The binder covers a surface made mostly of beta strands on the ATP synthase epsilon chain from Alphaproteobacteria. Two strands near the N terminus, the short loop that joins them and several neighbouring strands present hydrophobic side chains, scattered charges and backbone groups open to hydrogen bonding.

The target sequence is: MATLKVDLVSPERLLASVDADMAQIPGMMGDFTALPGHAPFLSTLRPGVVTIHSGGAQTAYFVTGGFAEVSPEAASVLAEEAVERDQLTRAFLDAKLAEAEAAASIAPEEMKAAAALRVNDYRTLIAHSGL

The starting binder is a nanobody of 119 residues: QVQLVESGGGLVQAGGSLRLSCGASGTISSFAIMGWYRQASGKQRELVASIFRLGLKYYADSVKGRFTISRDNAKNTVYLQMNSLKPEDTAVYYCKAQRATANGSDAYWGQGTQVTVSS

All the structures and binding effects described here are computed, and none is measured. Residues are numbered sequentially along each chain, without an antibody numbering scheme.

At the start, the binder's CDR1 rests on target D7, V9, R13 and L14. CDR2 spans the N-terminal strand and the region around target E69, while framework residues and CDR3 gather around the target's loop at P11 and E12. Each design is built on, and compared with, the best so far, called the baseline.

The S105I and D106E design is examined for binding, and the prediction is a gain over the baseline. In CDR3, binder S105 only grazes target L14, whereas I105 packs against both L14 and L15. Binder Q98 also gains contact with L14. Position 106 holds no lasting contact as either acid, so added hydrophobic burial by isoleucine is the likelier explanation, although the edits are not tested apart. Both are carried forward.

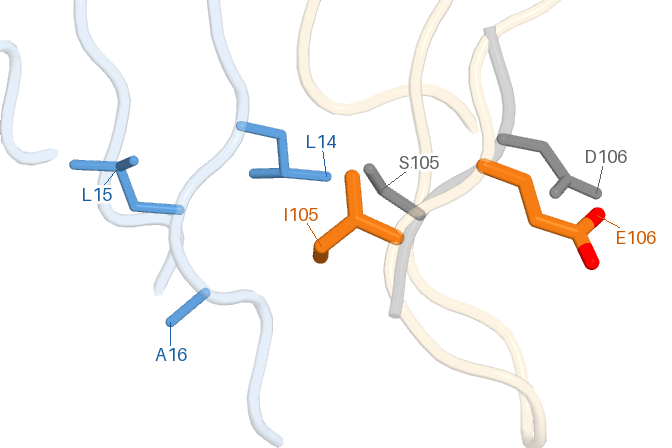
S105I and D106E near target L14, L15 and A16, with old side chains gray, new ones orange and target residues blue. Only one of the repeated predictions is pictured each time, with dashes for its possible hydrogen bonds; the text counts only contacts that most of the models share.

In the computation, F52M with Y58H is predicted to weaken binding greatly. In the baseline's CDR2, F52 lies against target V9, S10 and L78, and Y58 against target P11. The variant cannot be placed reliably, so its contacts are unknown. Flexible methionine and the smaller, more polar histidine may cover this nonpolar patch less well than the original rings. The baseline stays.

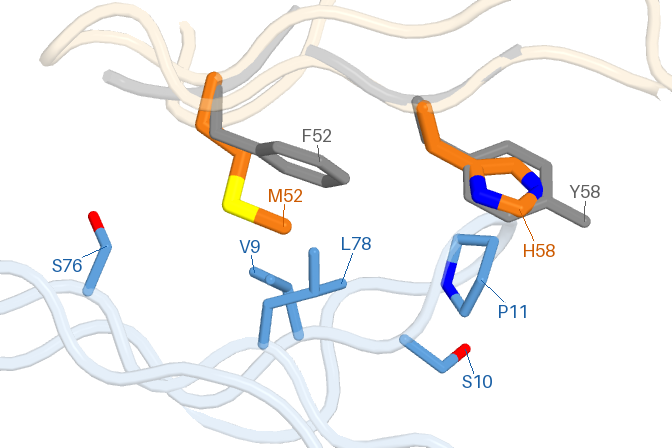
F52M and Y58H laid onto the baseline pose, with target V9, S10, P11 and L78.

In silico, L54H with G55H should lower affinity sharply. Binder L54, in CDR2, nestles among target E69, V70, S71, A74 and A75, while binder G55 just brushes E69. No dependable pose emerges for the variant. Polar rings may fit poorly in the leucine's niche or crowd the CDR2 turn, and neither edit is kept.

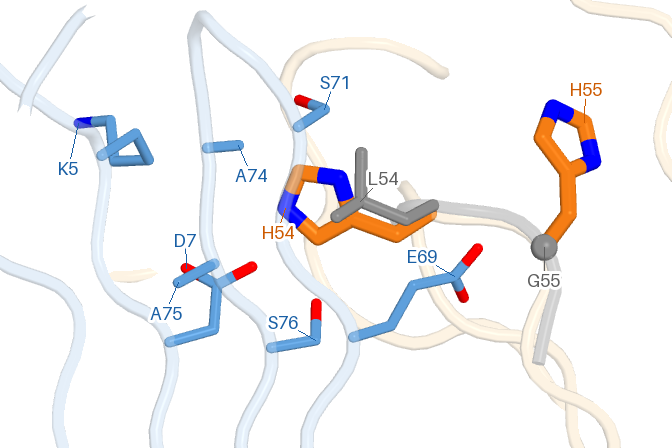
L54H and G55H overlaid on the baseline pose, near target E69, S71, A74 and A75.

Under S50P, predicted binding is much worse. Binder S50, at the start of CDR2, hydrogen bonds to the backbone of target P11. Proline still touches P11 but has no donor for that bond, and a new contact between binder L56 and target F67 does not compensate. The missing bond probably matters, though proline may also strain the binder's own strand. Serine stays.

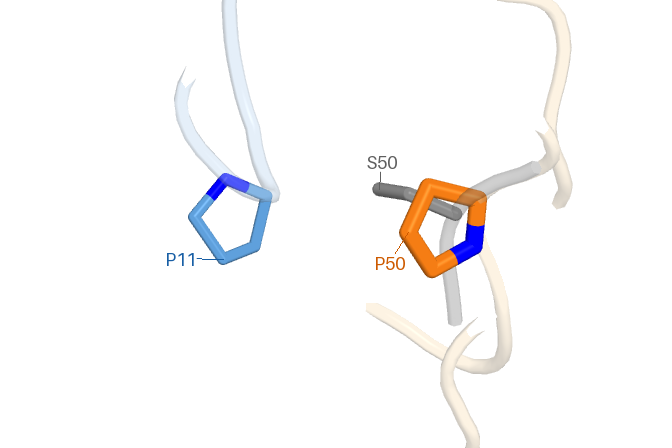
S50P beside target P11.

All told, the Q98E design is expected to bind more strongly. Binder Q98, in CDR3, lies against target R13 and L14 and hydrogen bonds to the backbones of E12 and L14. Glutamate keeps the packing and the L14 bond but loses the bond to E12, so the contacts alone do not explain the gain. Attraction between the new negative charge and target R13 is plausible, although no salt bridge is modelled. Q98E joins the baseline.

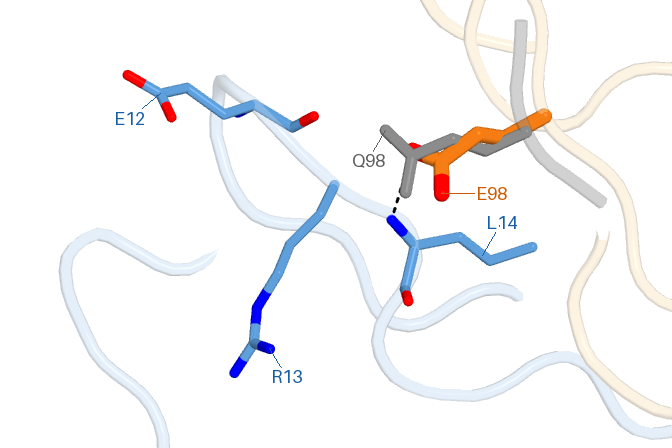
Q98E with target E12, R13 and L14.

For R53G with A100L, the computed result is a large loss of binding relative to the baseline. Binder R53, in CDR2, forms a salt bridge with target D7 and leans on K5, while binder A100, in CDR3, skims target L14 and S17. The variant has no trustworthy pose. Glycine cannot supply the charge pair, and leucine may be too bulky for its site, so either could be responsible. Both are dropped.

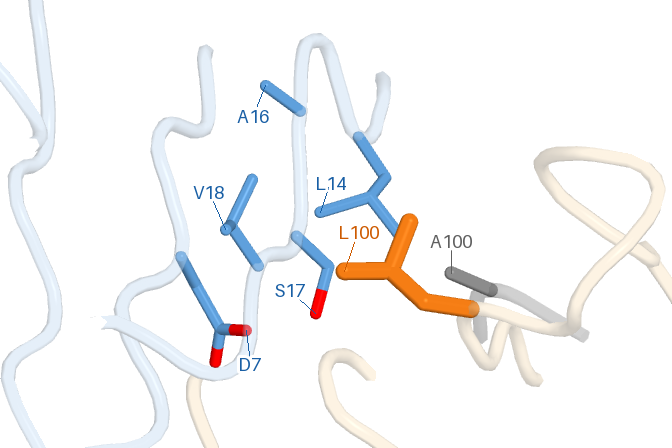
A100L laid onto the baseline pose, near target L14, A16 and S17.

L54F with L56K is predicted to weaken binding severely. Beside the niche filled by binder L54, binder L56 contacts target L42 and E69, and its backbone hydrogen bonds to E69. Lysine might seem a natural partner for that glutamate, yet the variant finds no settled position. Phenylalanine may overfill the niche, or lysine may sacrifice nonpolar packing. Both leucines remain.

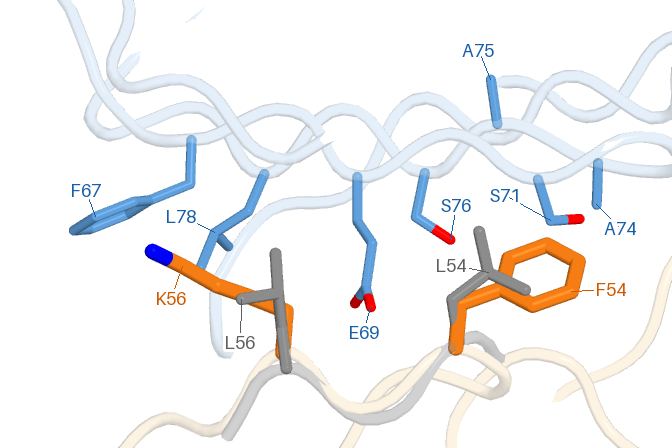
L54F and L56K overlaid on the baseline pose, with target F67, E69, S71 and A74.

In the model, L54K with L56R should reduce affinity a great deal. The same two leucines, packed around target E69, now both become positively charged, and the new contacts cannot be assigned with confidence. Burying a charge means stripping away its water, a cost that a nearby glutamate may not repay. The baseline is unchanged.

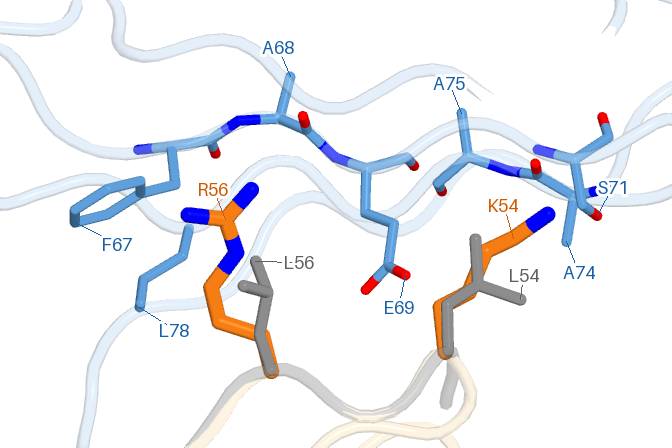
L54K and L56R laid onto the baseline pose, around target F67, E69, S71 and A75.

With R53N and Y58V, modelled binding is far worse. Asparagine is too short and too neutral to reproduce the arginine's salt bridge to target D7, and valine lacks the flat face that tyrosine lays on target P11. With no reliable structure for the variant, either loss remains a possible cause. Neither edit is retained.

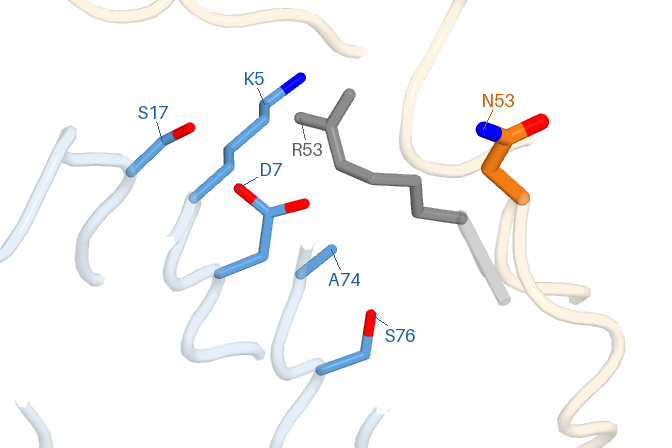
R53N near target K5 and D7.

Overall, the L56M design is expected to bind about as well as the baseline. Methionine keeps the packing on target E69 and reaches S76, but gives up the contact with L42 and the backbone hydrogen bond to E69. The exchange appears roughly even, suggesting that binder position 56 accepts another hydrophobic side chain of similar size. The baseline keeps leucine.

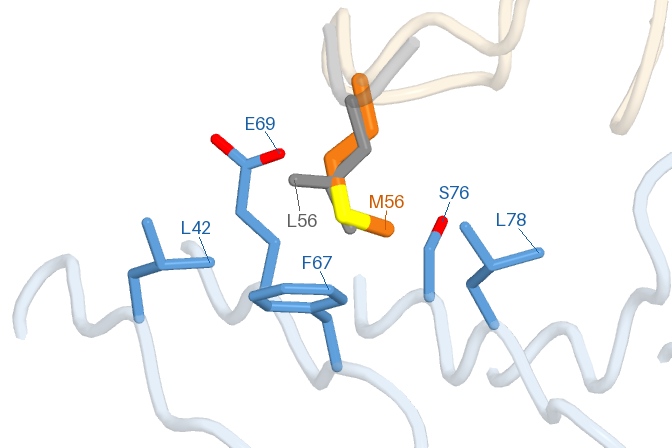
L56M among target L42, E69 and S76.

When L54N with E98M is examined, the prediction is a heavy loss of binding. Asparagine puts a polar amide where binder L54 packs near target V70 and A75. Methionine removes the carboxylate of binder E98, which lies against target R13 and bonds to the backbone of L14. The variant's placement is uncertain, and either edit could do the damage. Both are discarded.

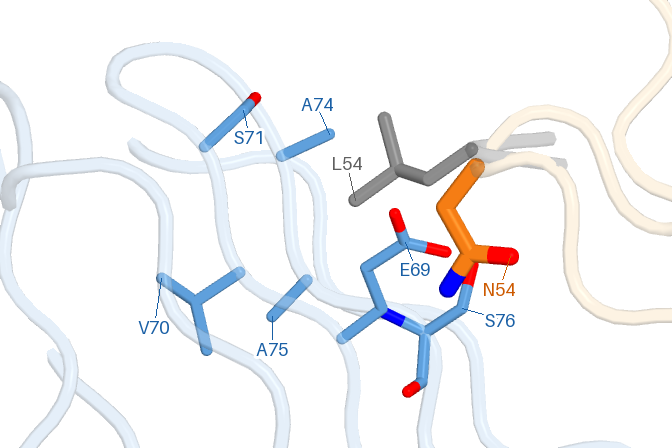
L54N overlaid on the baseline pose, with target E69, V70, S71, A74 and A75.

The calculation predicts that L54I with Y58N greatly weakens binding. Isoleucine is as hydrophobic as leucine but branches nearer the backbone, which may alter the fit around target S71 and A74. Asparagine removes the ring that covers target P11. No convincing pose results, and the paired edit leaves open whether isoleucine alone would be tolerated. The baseline stands.

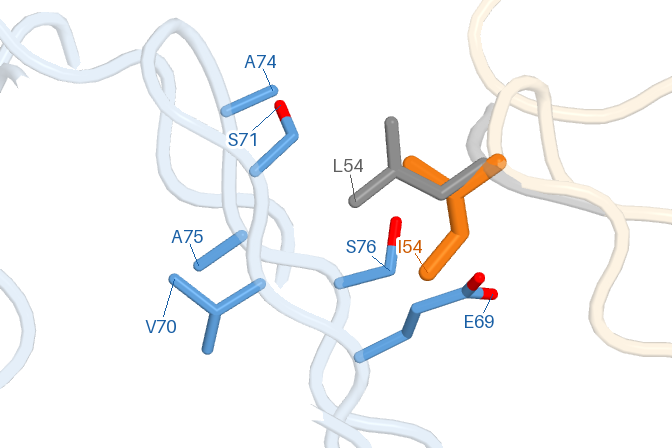
L54I laid onto the baseline pose, among target E69, V70, S71, A74 and A75.

In silico, F52D should lower affinity steeply. The ring of binder F52 lies over target V9, S10 and L78, and the aspartate variant cannot be positioned with confidence. This single edit shows that position 52 matters in its own right, probably because a short, charged side chain neither covers a hydrophobic patch nor tolerates burial against it. Phenylalanine stays.

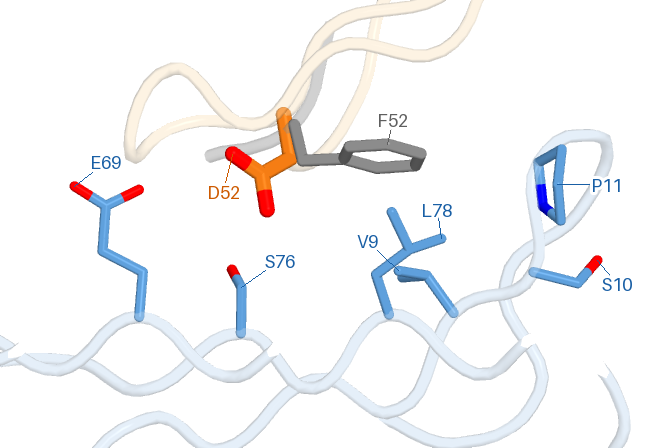
F52D overlaid on the baseline pose, facing target V9, S10 and L78.

Under Y58L and R99M, computed binding is much poorer. The binder adopts a different pose, in which L58 has no stable contact with the target. Binder R99, in CDR3, only brushes target L14 in the baseline, but M99 packs on P11, the tyrosine's former partner. Losing the ring may loosen the original arrangement, or methionine may favor the new one. Neither edit goes forward.

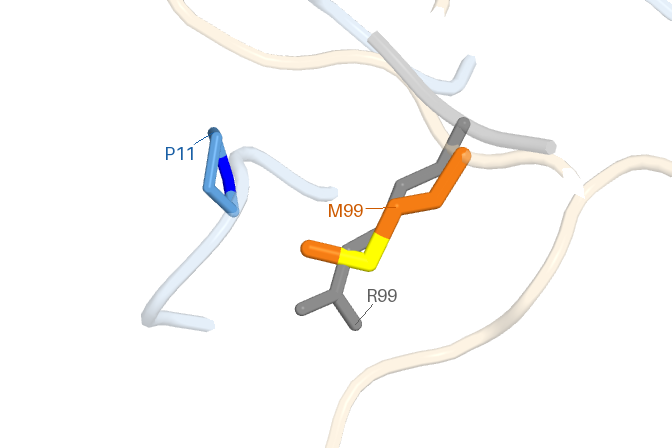
R99M beside target P11, with the old binder laid onto the new pose.

Taken together, L54Q and K96Y are predicted to make binding far weaker. Binder K96, at the base of CDR3, hydrogen bonds to the backbone of target E12, a bond that a bulky tyrosine may be unable to reproduce. Glutamine again brings polarity to the niche of binder L54. No clear pose is available to distinguish these explanations, and the baseline holds.

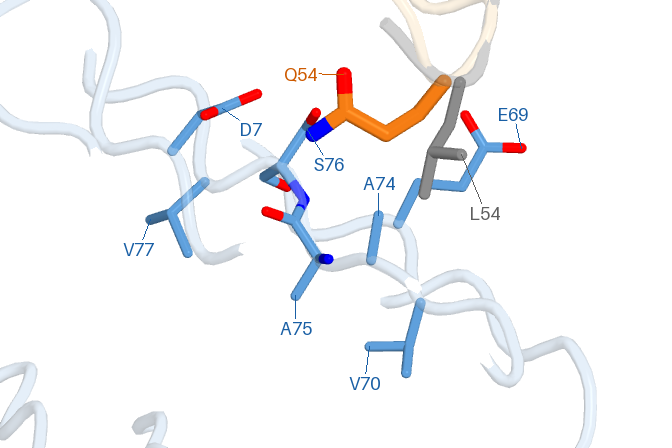
L54Q laid onto the baseline pose, near target E69, V70, A74 and A75.

For S30D with A100S, the predicted result is a gain in binding over the baseline. Binder position 30, in CDR1, makes no persistent contact before or after, and S100 skims target L14 and S17 just as alanine does. Elsewhere, binder I33 trades contact with target V9 for E12. These contacts do not clearly explain the gain, and neither edit can take the credit alone. Both enter the baseline.

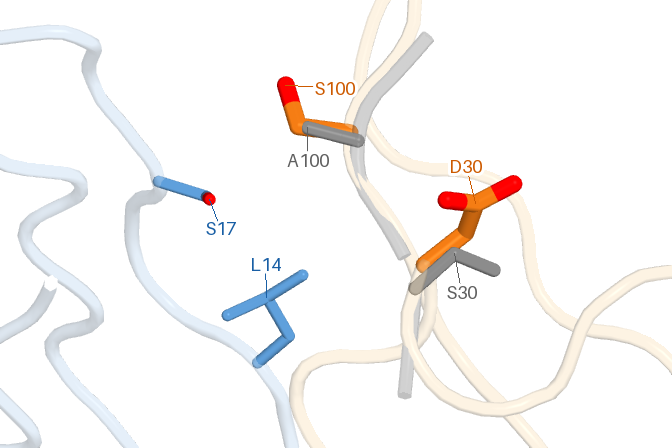
A100S and S30D, shown with target L14 and S17.

G55D with Y58F is predicted to leave binding about unchanged. Binder F58 covers target P11 as tyrosine does, while D55 loses the glycine's faint contact with target E69. The tyrosine hydroxyl therefore looks dispensable. Alongside the designs carrying histidine, valine, asparagine or leucine at 58, this suggests a preference for a six-membered aromatic ring, although each includes a second edit. The baseline is retained.

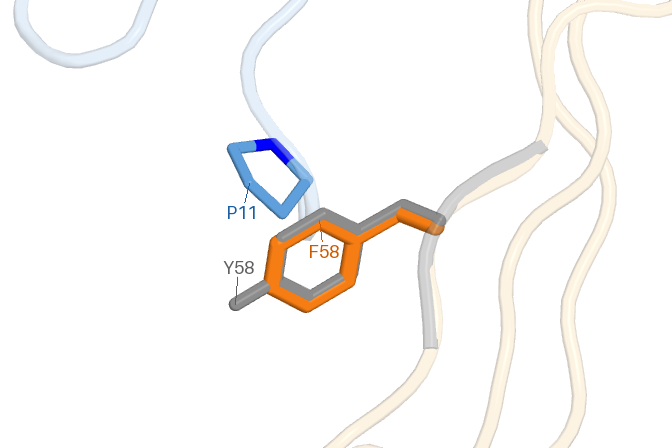
Y58F against target P11.

In the model, S100T should make little difference to affinity. Threonine adds a methyl group but, like serine, only grazes target L14 and S17. This CDR3 position seems to lie at the rim of the interface, where a small addition buries little. Serine is kept.

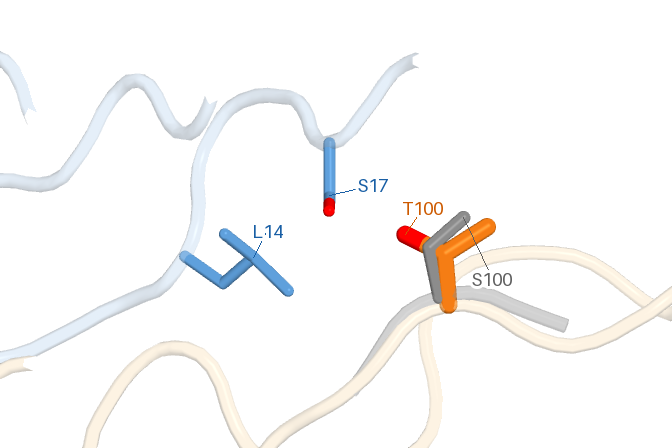
S100T near target L14 and S17.

The best design overall carries S30D, Q98E, A100S, S105I and D106E. It is predicted to bind far better than the starting nanobody, and its interface is modelled with confidence.

Its sequence is: QVQLVESGGGLVQAGGSLRLSCGASGTISDFAIMGWYRQASGKQRELVASIFRLGLKYYADSVKGRFTISRDNAKNTVYLQMNSLKPEDTAVYYCKAERSTANGIEAYWGQGTQVTVSS

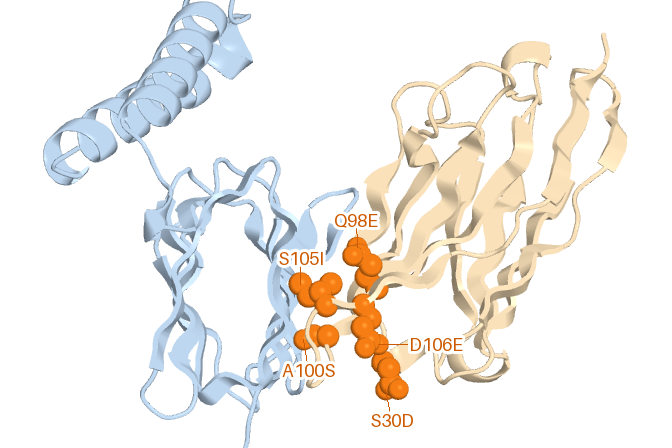
The whole final complex, with the target pale blue, the binder pale orange and side chains that differ from the start as orange spheres.

Against this target, the predictions favor a largely hydrophobic CDR2 face. It has phenylalanine at 52 over target V9 and L78, leucine at 54 in the niche between target E69 and A75, leucine or methionine at 56, and tyrosine or phenylalanine at 58 on target P11. Binder R53 adds a salt bridge to target D7. The evidence for 52 includes a single edit, whereas that for 53, 54 and 58 comes entirely from pairs.

Around the target's loop, the favored design hydrogen bonds to the backbone: binder S50 to target P11, binder Y37 and K96 to target E12, and binder E98 to target L14. Glutamate is preferred to glutamine at 98, next to target R13. Isoleucine at 105, introduced with D106E, extends the packing over target L14 and L15, while serine and threonine serve about equally at 100.

The predictions argue against proline at 50 and aspartate at 52. With less certainty about the individual edits, they also disfavor replacing binder L54 or R53, putting a positive charge at 56, and removing the six-membered ring at 58. They favor keeping CDR2 intact and seeking gains in CDR3, and possibly CDR1.